Reshaping a nanobody against a DUF3861 protein

An asparagine in a loop between helices sits at the heart of this site, with two arginines of the starting nanobody resting against it. The target is a DUF3861 domain-containing protein from Winogradskyella, possibly just one domain of it. Every structure here, and every gain, loss or tie, is a computational estimate rather than a measurement.

Target sequence: MKRNNTYNLKVEEVALKDETLKPSKSLEFQFENHDNVFDILDAIENKNLFNDSNQDKEFAIGLKLFSEVLIKNRKHEIFKEFSPHFKMFMQKLKAY

Starting nanobody: QVQLVESGGGSAQPGGSLRLSCAVSGSIVEVKRVGWFRQAPGKQRELVARIGAKDGKLNYADSVKGRFTISRDNGWNTVYLQSNSLKPEDSAVYYCNVAARLEGQSLGSDYWGQGTQVTVSS

Predicted starting complex, target first:
Amino acid sequence: MKRNNTYNLKVEEVALKDETLKPSKSLEFQFENHDNVFDILDAIENKNLFNDSNQDKEFAIGLKLFSEVLIKNRKHEIFKEFSPHFKMFMQKLKAY
Amino acid sequence: QVQLVESGGGSAQPGGSLRLSCAVSGSIVEVKRVGWFRQAPGKQRELVARIGAKDGKLNYADSVKGRFTISRDNGWNTVYLQSNSLKPEDSAVYYCNVAARLEGQSLGSDYWGQGTQVTVSS
């Protein structure tokens, strides 16, 4: 049994601000999470934070990706001062 | 498929009241939240009031606090907006909104009614 769940994330250009450009670029990579990411998404939806269901998805995915990088690089100079504040933010979000 | 049908709009005098209703039907597995939004000509659609389904938490726009009350029946089949002490600036098209997960979906989506006009004379 795997220790972590594995997911694909794909980002594709759909429409560009410059209408003369044709959307063509995409990015795809895998990431891991110990928790089921769809359960996390459902939990965020249930908190009733936003007026737009797409923002629930944007917030949950962005948060999981950012937090994994932050936790693995806690001592990096760009994160060092921020990390304790992020921990408090996450505690408050979970309790919300 | 989800259908949201608003009713109860119309004309009112300043200081008057209207009760808006929204009939919710369709293949809903789980309601996430319900709410009312409004849009006046030349303005962006704005939140008026909403209820989170799981926690019951209420949110009101500052402009309607103390005057408007959102509620719903126990089955989430009808959502209400009691609009008291109406002002001309409350004139707008009012939209019912439901965030819900349907059969066959993994996550919720937003669904909207067609809107009902509220007009408060100046």
């Amino acid at each position: 049994m795997k220790r972590n769940n594995t997911y694909n994330l794909k980002v594709e250009e759909v429409a560009l601000k410059d209408e003369t450009l044709k959307p063509s670029k995409s990015l795809e990579f895998q990431f891991e999470n110990h928790d089921n990411v769809f359960d996390i998404l459902d939990a965020i939806e249930n908190k009733n934070l936003f007026n737009d269901s797409n923002q629930d998805k944007e917030f949950a995915i962005g948060l999981k990706l950012f937090s994994e990088v932050l936790i693995k690089n806690r001592k990096h100079e760009i994160f060092k001062e921020f990390s304790p504040h992020f921990k408090m933010f996450m505690q408050k979000l979970k309790a919300y | 498929q989800v259908q949201l049908v608003e009713s109860g709009g119309g004309s009112a005098q300043p200081g008057g009241s209207l009760r808006l209703s929204c009939a919710v039907s369709g293949s809903i597995v789980e309601v996430k939240r319900v709410g009312w939004f409004r849009q006046a000509p030349g303005k962006q659609r704005e939140l008026v009031a909403r209820i989170g389904a799981k926690d019951g938490k209420l949110n009101y726009a500052d402009s309607v606090k103390g005057r408007f009350t959102i509620s719903r029946d126990n089955g989430w089949n009808t959502v209400y907006l009691q609009s008291n002490s109406l002002k001309p600036e409350d004139s707008a098209v009012y939209y019912c909104n439901v965030a819900a997960r349907l059969e066959g979906q993994s996550l919720g989506s937003d669904y909207w009614g067609q809107g009902t006009q509220v007009t408060v004379s100046s």

Numbering runs sequentially along each chain, without an antibody scheme. The asparagine is target N48, in the loop that continues to N51 and D52. Beside it, a helix presents F38, L41, D42, E45 and N46. Substitutions are always in the binder, and each variant is compared with the parent, the best design so far.

Q: Binder R50, in CDR2, hydrogen-bonds to target N48, N51 and the backbone from N48 to F50. G52 grazes target N48, and S109, in CDR3, grazes target S53. What do R50->P, G52->D and S109->T do together?

A: The variant is predicted to bind far worse, and no reliable pose emerges. Proline cannot donate arginine's hydrogen bonds, which may contribute, but the substitutions cannot be separated here.

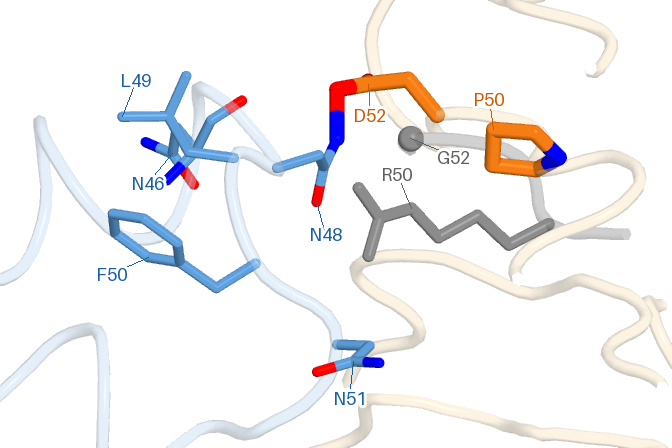
R50->P and G52->D near target N48 to N51, with old side chains gray, new ones orange and target residues blue. The close-ups each come from a single predicted structure, whose polar contacts are dashed; the description keeps to bonds found in a majority of the models.

Q: How about R50->H and G52->F at the same loop, plus K57->R, where the CDR2 lysine brushes target N48 and Y96?

A: By the model, this variant is much less likely to bind, and it has no dependable placement. Histidine may fall short of the loop, or phenylalanine may crowd it.

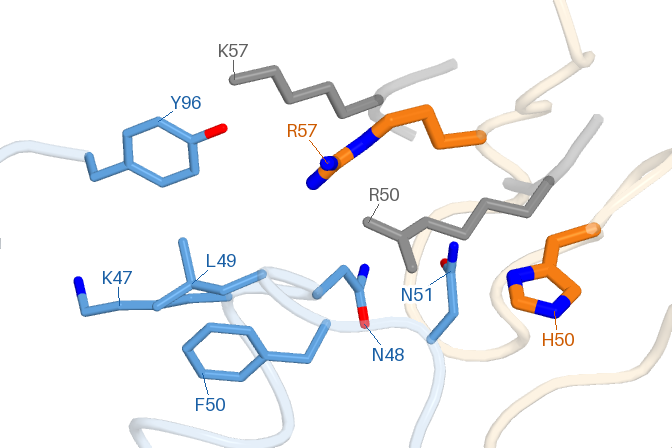
R50->H and K57->R with target N48 to N51 and Y96.

Q: Binder G52 has only a faint contact with target N48. What happens with G52->N alone?

A: It is predicted to be very harmful, leaving the complex without a convincing pose. A faint contact need not mean spare room. Glycine may let CDR2 lie close to the target loop, or allow a backbone shape that other residues resist.

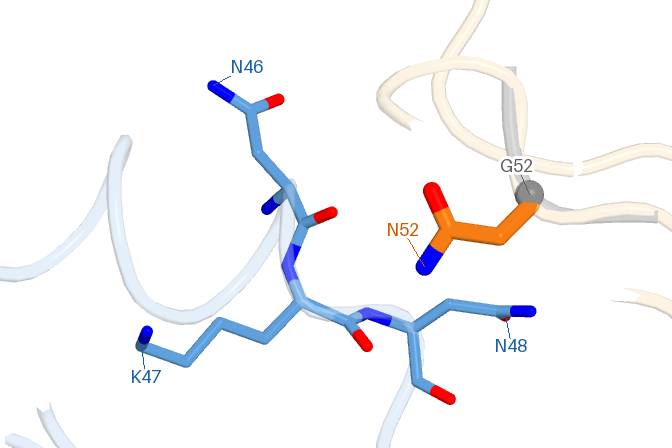
G52->N laid onto the parent's pose, beside target N46, K47 and N48.

Q: What does K57->R do by itself, replacing the binder lysine that skims target N48 and Y96?

A: The substitution is predicted to be harmless, about level with the parent, and is not kept. Arginine lies against target Y96 and hydrogen-bonds to it. Its flat guanidinium group suits an aromatic neighbor, yet the contact brings no evident gain.

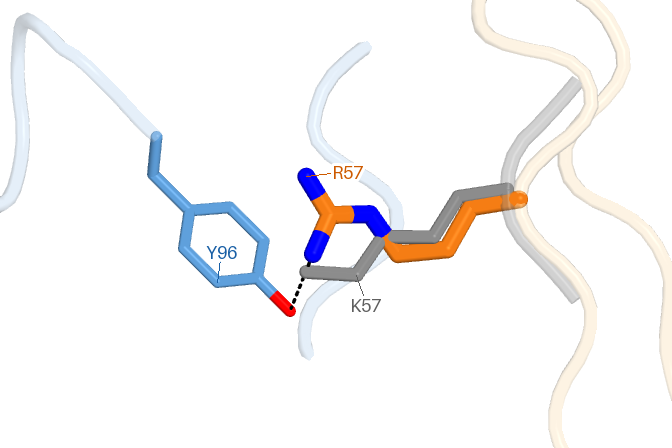
K57->R beside target Y96.

Q: Binder R50 grips the target loop, the backbone of G108 hydrogen-bonds to target E45 and K57, and S109 lightly meets target S53. How do R50->K, G108->Y and S109->A fare?

A: Predicted binding is far worse, and the model cannot settle on a pose. A large ring in place of glycine could disturb CDR3 where its backbone meets the target, though that is only one candidate.

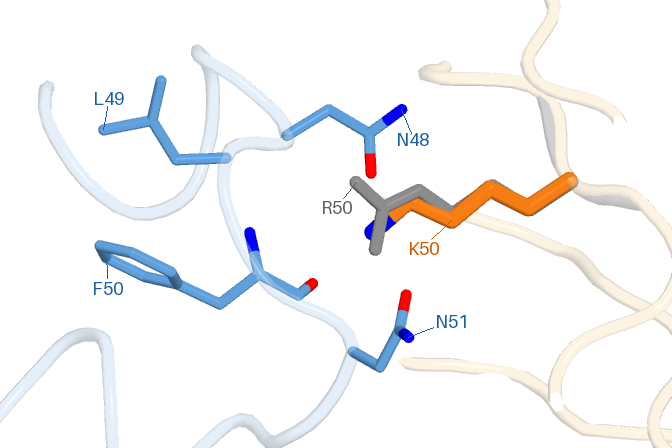
R50->K laid onto the parent's pose, with target N48 to N51.

Q: In CDR1, binder K32 forms salt bridges with target D42 and E45 and a hydrogen bond with N46. What follows from K32->N?

A: The model makes this variant much less likely to bind and offers no trustworthy pose. Asparagine is shorter and neutral, so the acidic face of the helix probably loses a partner that needs both reach and positive charge.

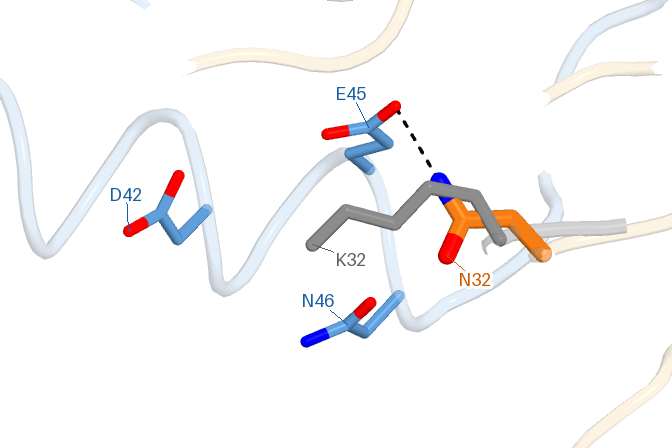
K32->N facing target D42, E45 and N46.

Q: What about G52->Q, at the binder glycine just touching target N48?

A: This too is predicted to be very harmful, with no clear docking arrangement. A longer, more flexible amide does no better than asparagine, which suggests that the position has little tolerance for added bulk.

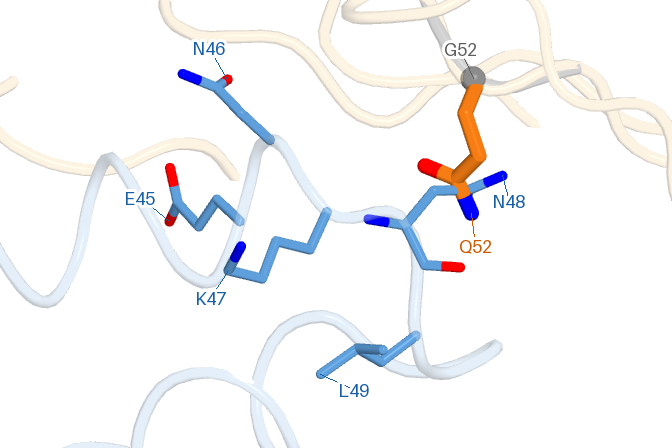
G52->Q laid onto the parent's pose, near target E45 to L49.

Q: Binder R50 rests on target N48 and F50 and hydrogen-bonds along their loop. What does R50->K do alone?

A: The variant is predicted to bind better and becomes the parent. Lysine keeps hydrogen bonds to target N51 and the backbone of N48 and F50, and still rests on N48, but drops arginine's other contacts. Binder R33 trades its bonds to target S53 and D56 for contacts with N48 and N51, while binder S106 settles against target F38.

A compact positive group may serve the backbone carbonyls while leaving room for its neighbors to adjust. The earlier loss with R50->K therefore seems to involve the accompanying substitutions.

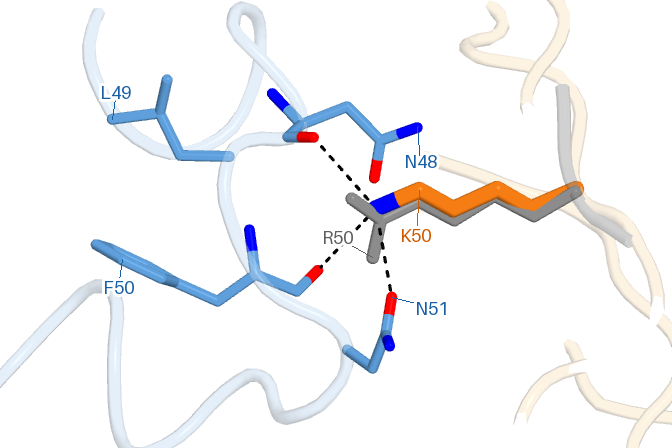
R50->K against target N48, L49, F50 and N51.

Q: Binder L107, in CDR3, nestles among target F38, L41, E45 and K57. What is the effect of L107->H?

A: It is predicted to be helpful and is carried forward. Of those contacts, histidine retains only the one with target K57. A more polar side chain might suit this partly charged patch, but the contacts themselves do not explain the gain.

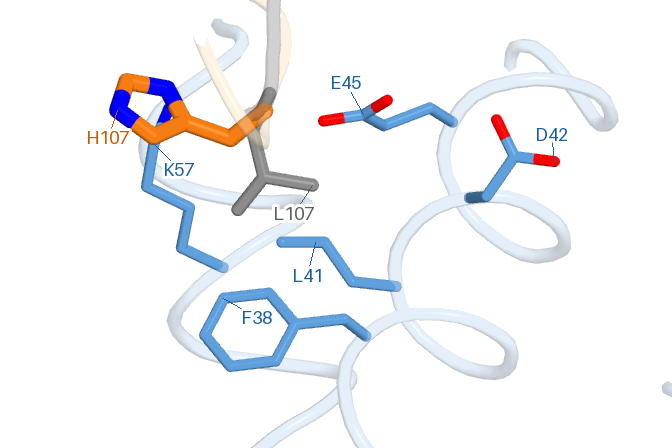
L107->H among target F38, L41, D42, E45 and K57.

Q: In this parent, binder K57 only grazes target Y96. How does K57->R fare now?

A: Here it is predicted to bind far worse. Arginine again lies on target Y96 and hydrogen-bonds to it, while binder H107 gains contact with target L41 and binder S106 loses target F38. These small shifts hardly account for so large a drop. The effect of this substitution apparently depends on the surrounding sequence.

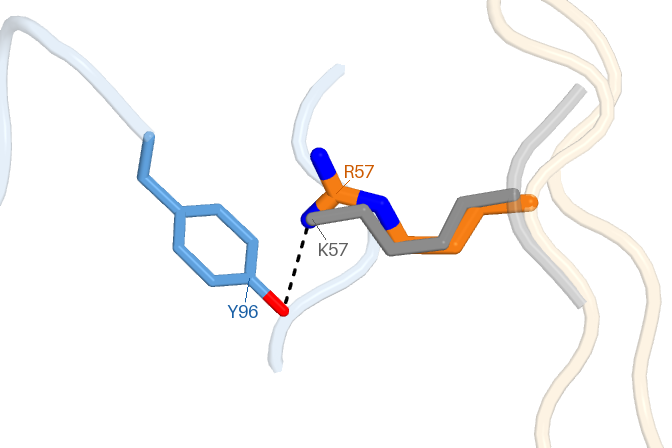
K57->R next to target Y96.

Q: Binder I51 skims target N48, S106 rests on target F38, and the G108 backbone bonds to target E45 and K57. What comes of I51->F, S106->N and G108->Y?

A: The combination is much less likely to bind, by the model. Neither F51 nor N106 holds a lasting target contact. Y108 leans on target E45 and keeps the backbone bond to target K57 but not to E45. Binder K32 gives up its salt bridges with target D42 and E45 and pairs with D56 instead, a plausible cost that cannot be assigned to one substitution.

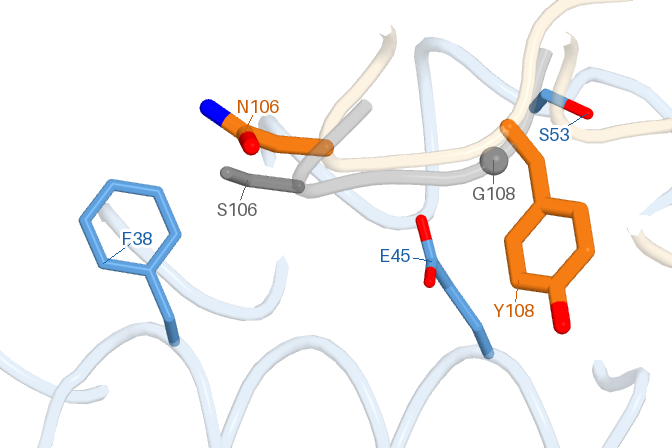
G108->Y and S106->N with target F38, E45 and S53.

Q: Binder D110, in CDR3, hydrogen-bonds to the side chain and backbone of target S53, while sitting near the like charge of target D52. What does D110->T do?

A: A large loss of binding is predicted, and no credible pose remains. Threonine removes the repulsion, but it probably cannot replace the carboxylate as an acceptor for target S53.

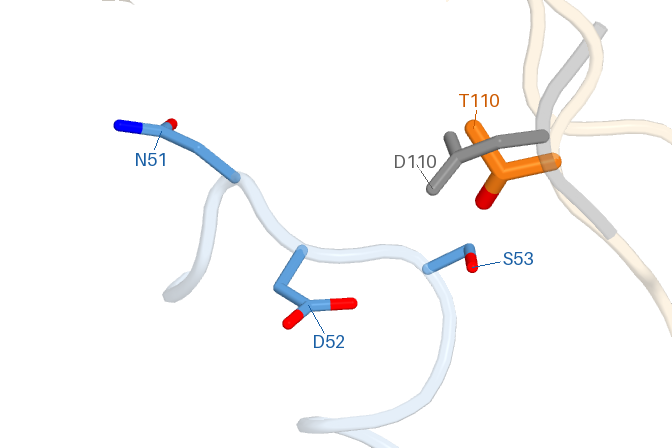
D110->T near target N51, D52 and S53.

Q: Next door, binder S109 makes only glancing contact with target S53. What about S109->T?

A: The substitution is predicted to be harmless but no improvement, so the parent stands. Threonine meets target S53 just as lightly, and its extra methyl group seems to find nothing to do.

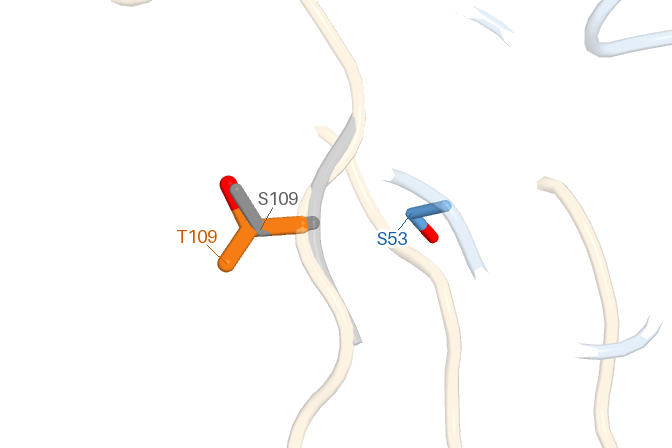
S109->T beside target S53.

Q: Binder G52 and N59 both brush target N48, and G108 bonds through its backbone to target E45 and K57. How do G52->A, N59->G and G108->Y turn out?

A: Together they are predicted to be very harmful. A52 still brushes target N48, G59 has no persistent contact, and binder H107 gains target F38 and L41. Y108 again presses on target E45, and binder K32 again loses its salt bridges to D42 and E45. The repetition suggests that tyrosine displaces the lysine, although G108->Y is never tested alone.

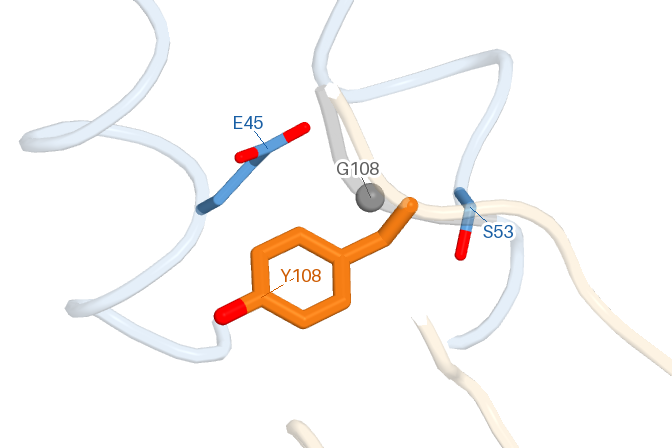
G108->Y with target E45 and S53.

Q: Binder K57 lightly touches target Y96, L58 has no regular target contact, and S109 grazes target S53. What do K57->R, L58->I and S109->D give?

A: This variant is more likely to bind, by the model, and all three substitutions pass into the new parent. R57 makes its familiar contacts with target Y96, I58 still lacks a steady contact, and D109 forms a salt bridge with the target's K57. The new charge pair is an appealing explanation, since K57->R alone has not helped, but no variant isolates it.

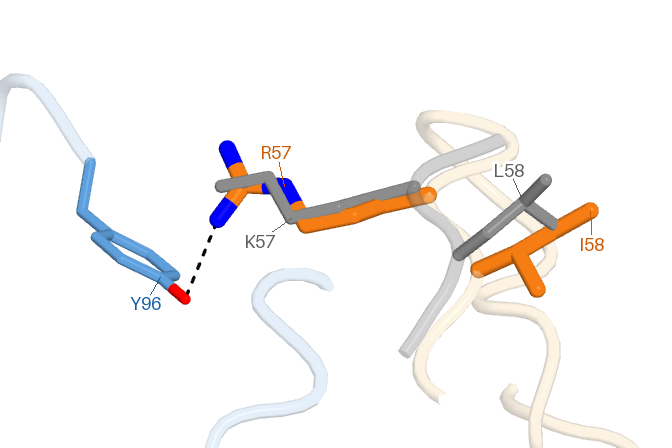
K57->R and L58->I near target Y96.

Q: Binder D110, now flanked by D109, still bonds to target S53 and lies close to target D52. What does D110->T do in this setting?

A: Once more the variant is predicted to bind far worse, with no secure pose. The neighboring aspartate does not compensate, which supports a specific role for D110 at target S53 beyond simply supplying negative charge.

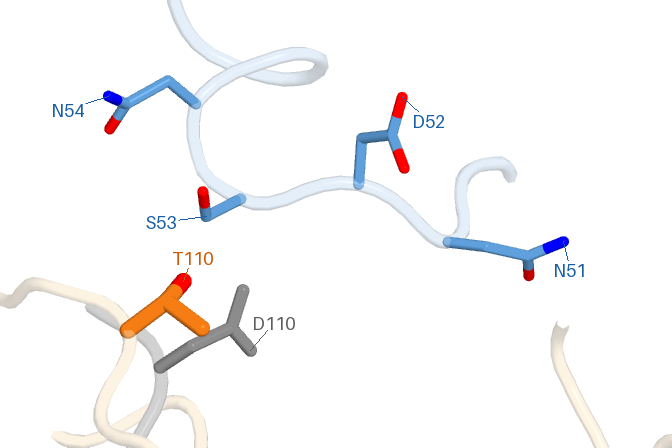
D110->T with target N51 to N54.

Q: Binder K50 bonds to the target loop, G52 grazes target N48, and R57 lies on target Y96. What happens with K50->R, G52->D and R57->K?

A: The model rates binding as much less likely and finds no firm pose. Two substitutions restore starting residues that do support a pose, so suspicion falls on G52->D, in line with the other substitutions of that glycine. The reversions may add to the loss.

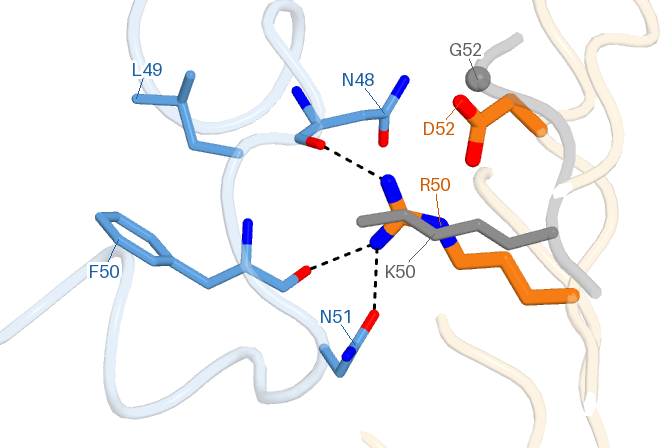
K50->R and G52->D at target N48 to N51.

Q: Binder R33, in CDR1, lies against target N48 and N51. What is the result of R33->V?

A: It is predicted to be very harmful, and the nanobody can no longer be placed with confidence. Short, branched valine probably cannot span the loop as arginine does, and it offers nothing polar to the asparagines.

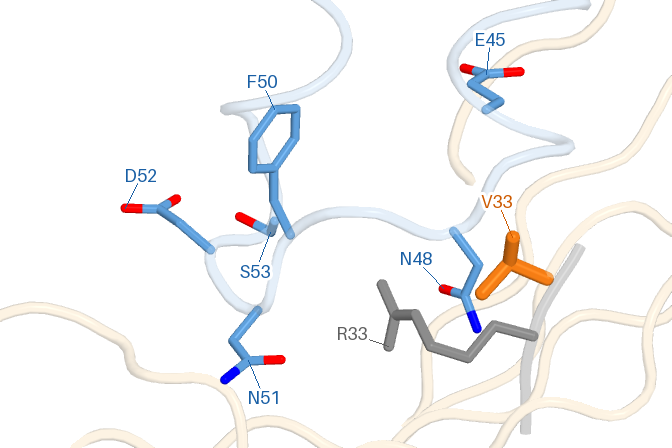
R33->V near target E45, N48 and F50 to S53.

The best design overall carries R50->K, K57->R, L58->I, L107->H and S109->D. It is predicted to bind far better than the starting nanobody, with moderate confidence in the modelled interface.

Final nanobody: QVQLVESGGGSAQPGGSLRLSCAVSGSIVEVKRVGWFRQAPGKQRELVAKIGAKDGRINYADSVKGRFTISRDNGWNTVYLQSNSLKPEDSAVYYCNVAARLEGQSHGDDYWGQGTQVTVSS

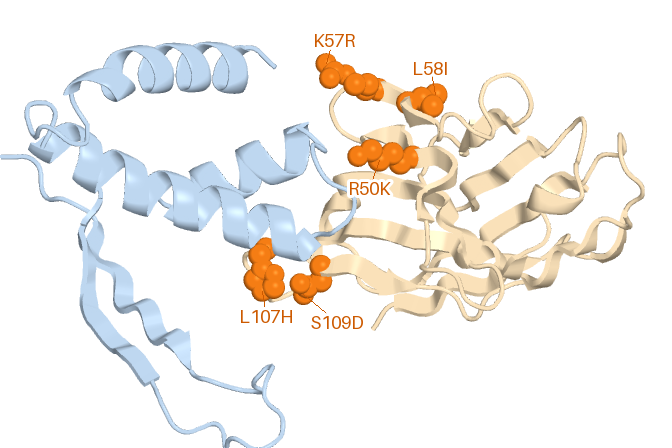
The whole final complex, with the target pale blue, the binder pale orange and side chains that differ from the start as orange spheres.

For this target, the predictions favor long, positive side chains at the center: binder K32 against the acidic D42 and E45, and binder R33 and K50 along the N48 to N51 loop. Lysine is preferred to arginine at 50. Framework residues F37 and L47 also rest on target N51, though neither is varied.

In CDR3, the predictions favor aspartate at 110 for target S53 and histidine over leucine at 107. Aspartate at 109, paired with target K57, is supported only in combination, as is arginine at binder 57, against target Y96.

They argue against enlarging binder G52, shortening K32 or R33, and trading D110 for threonine to relieve a charge clash. Less directly, they warn against tyrosine at 108, where the binder's glycine backbone bonds to target E45 and K57.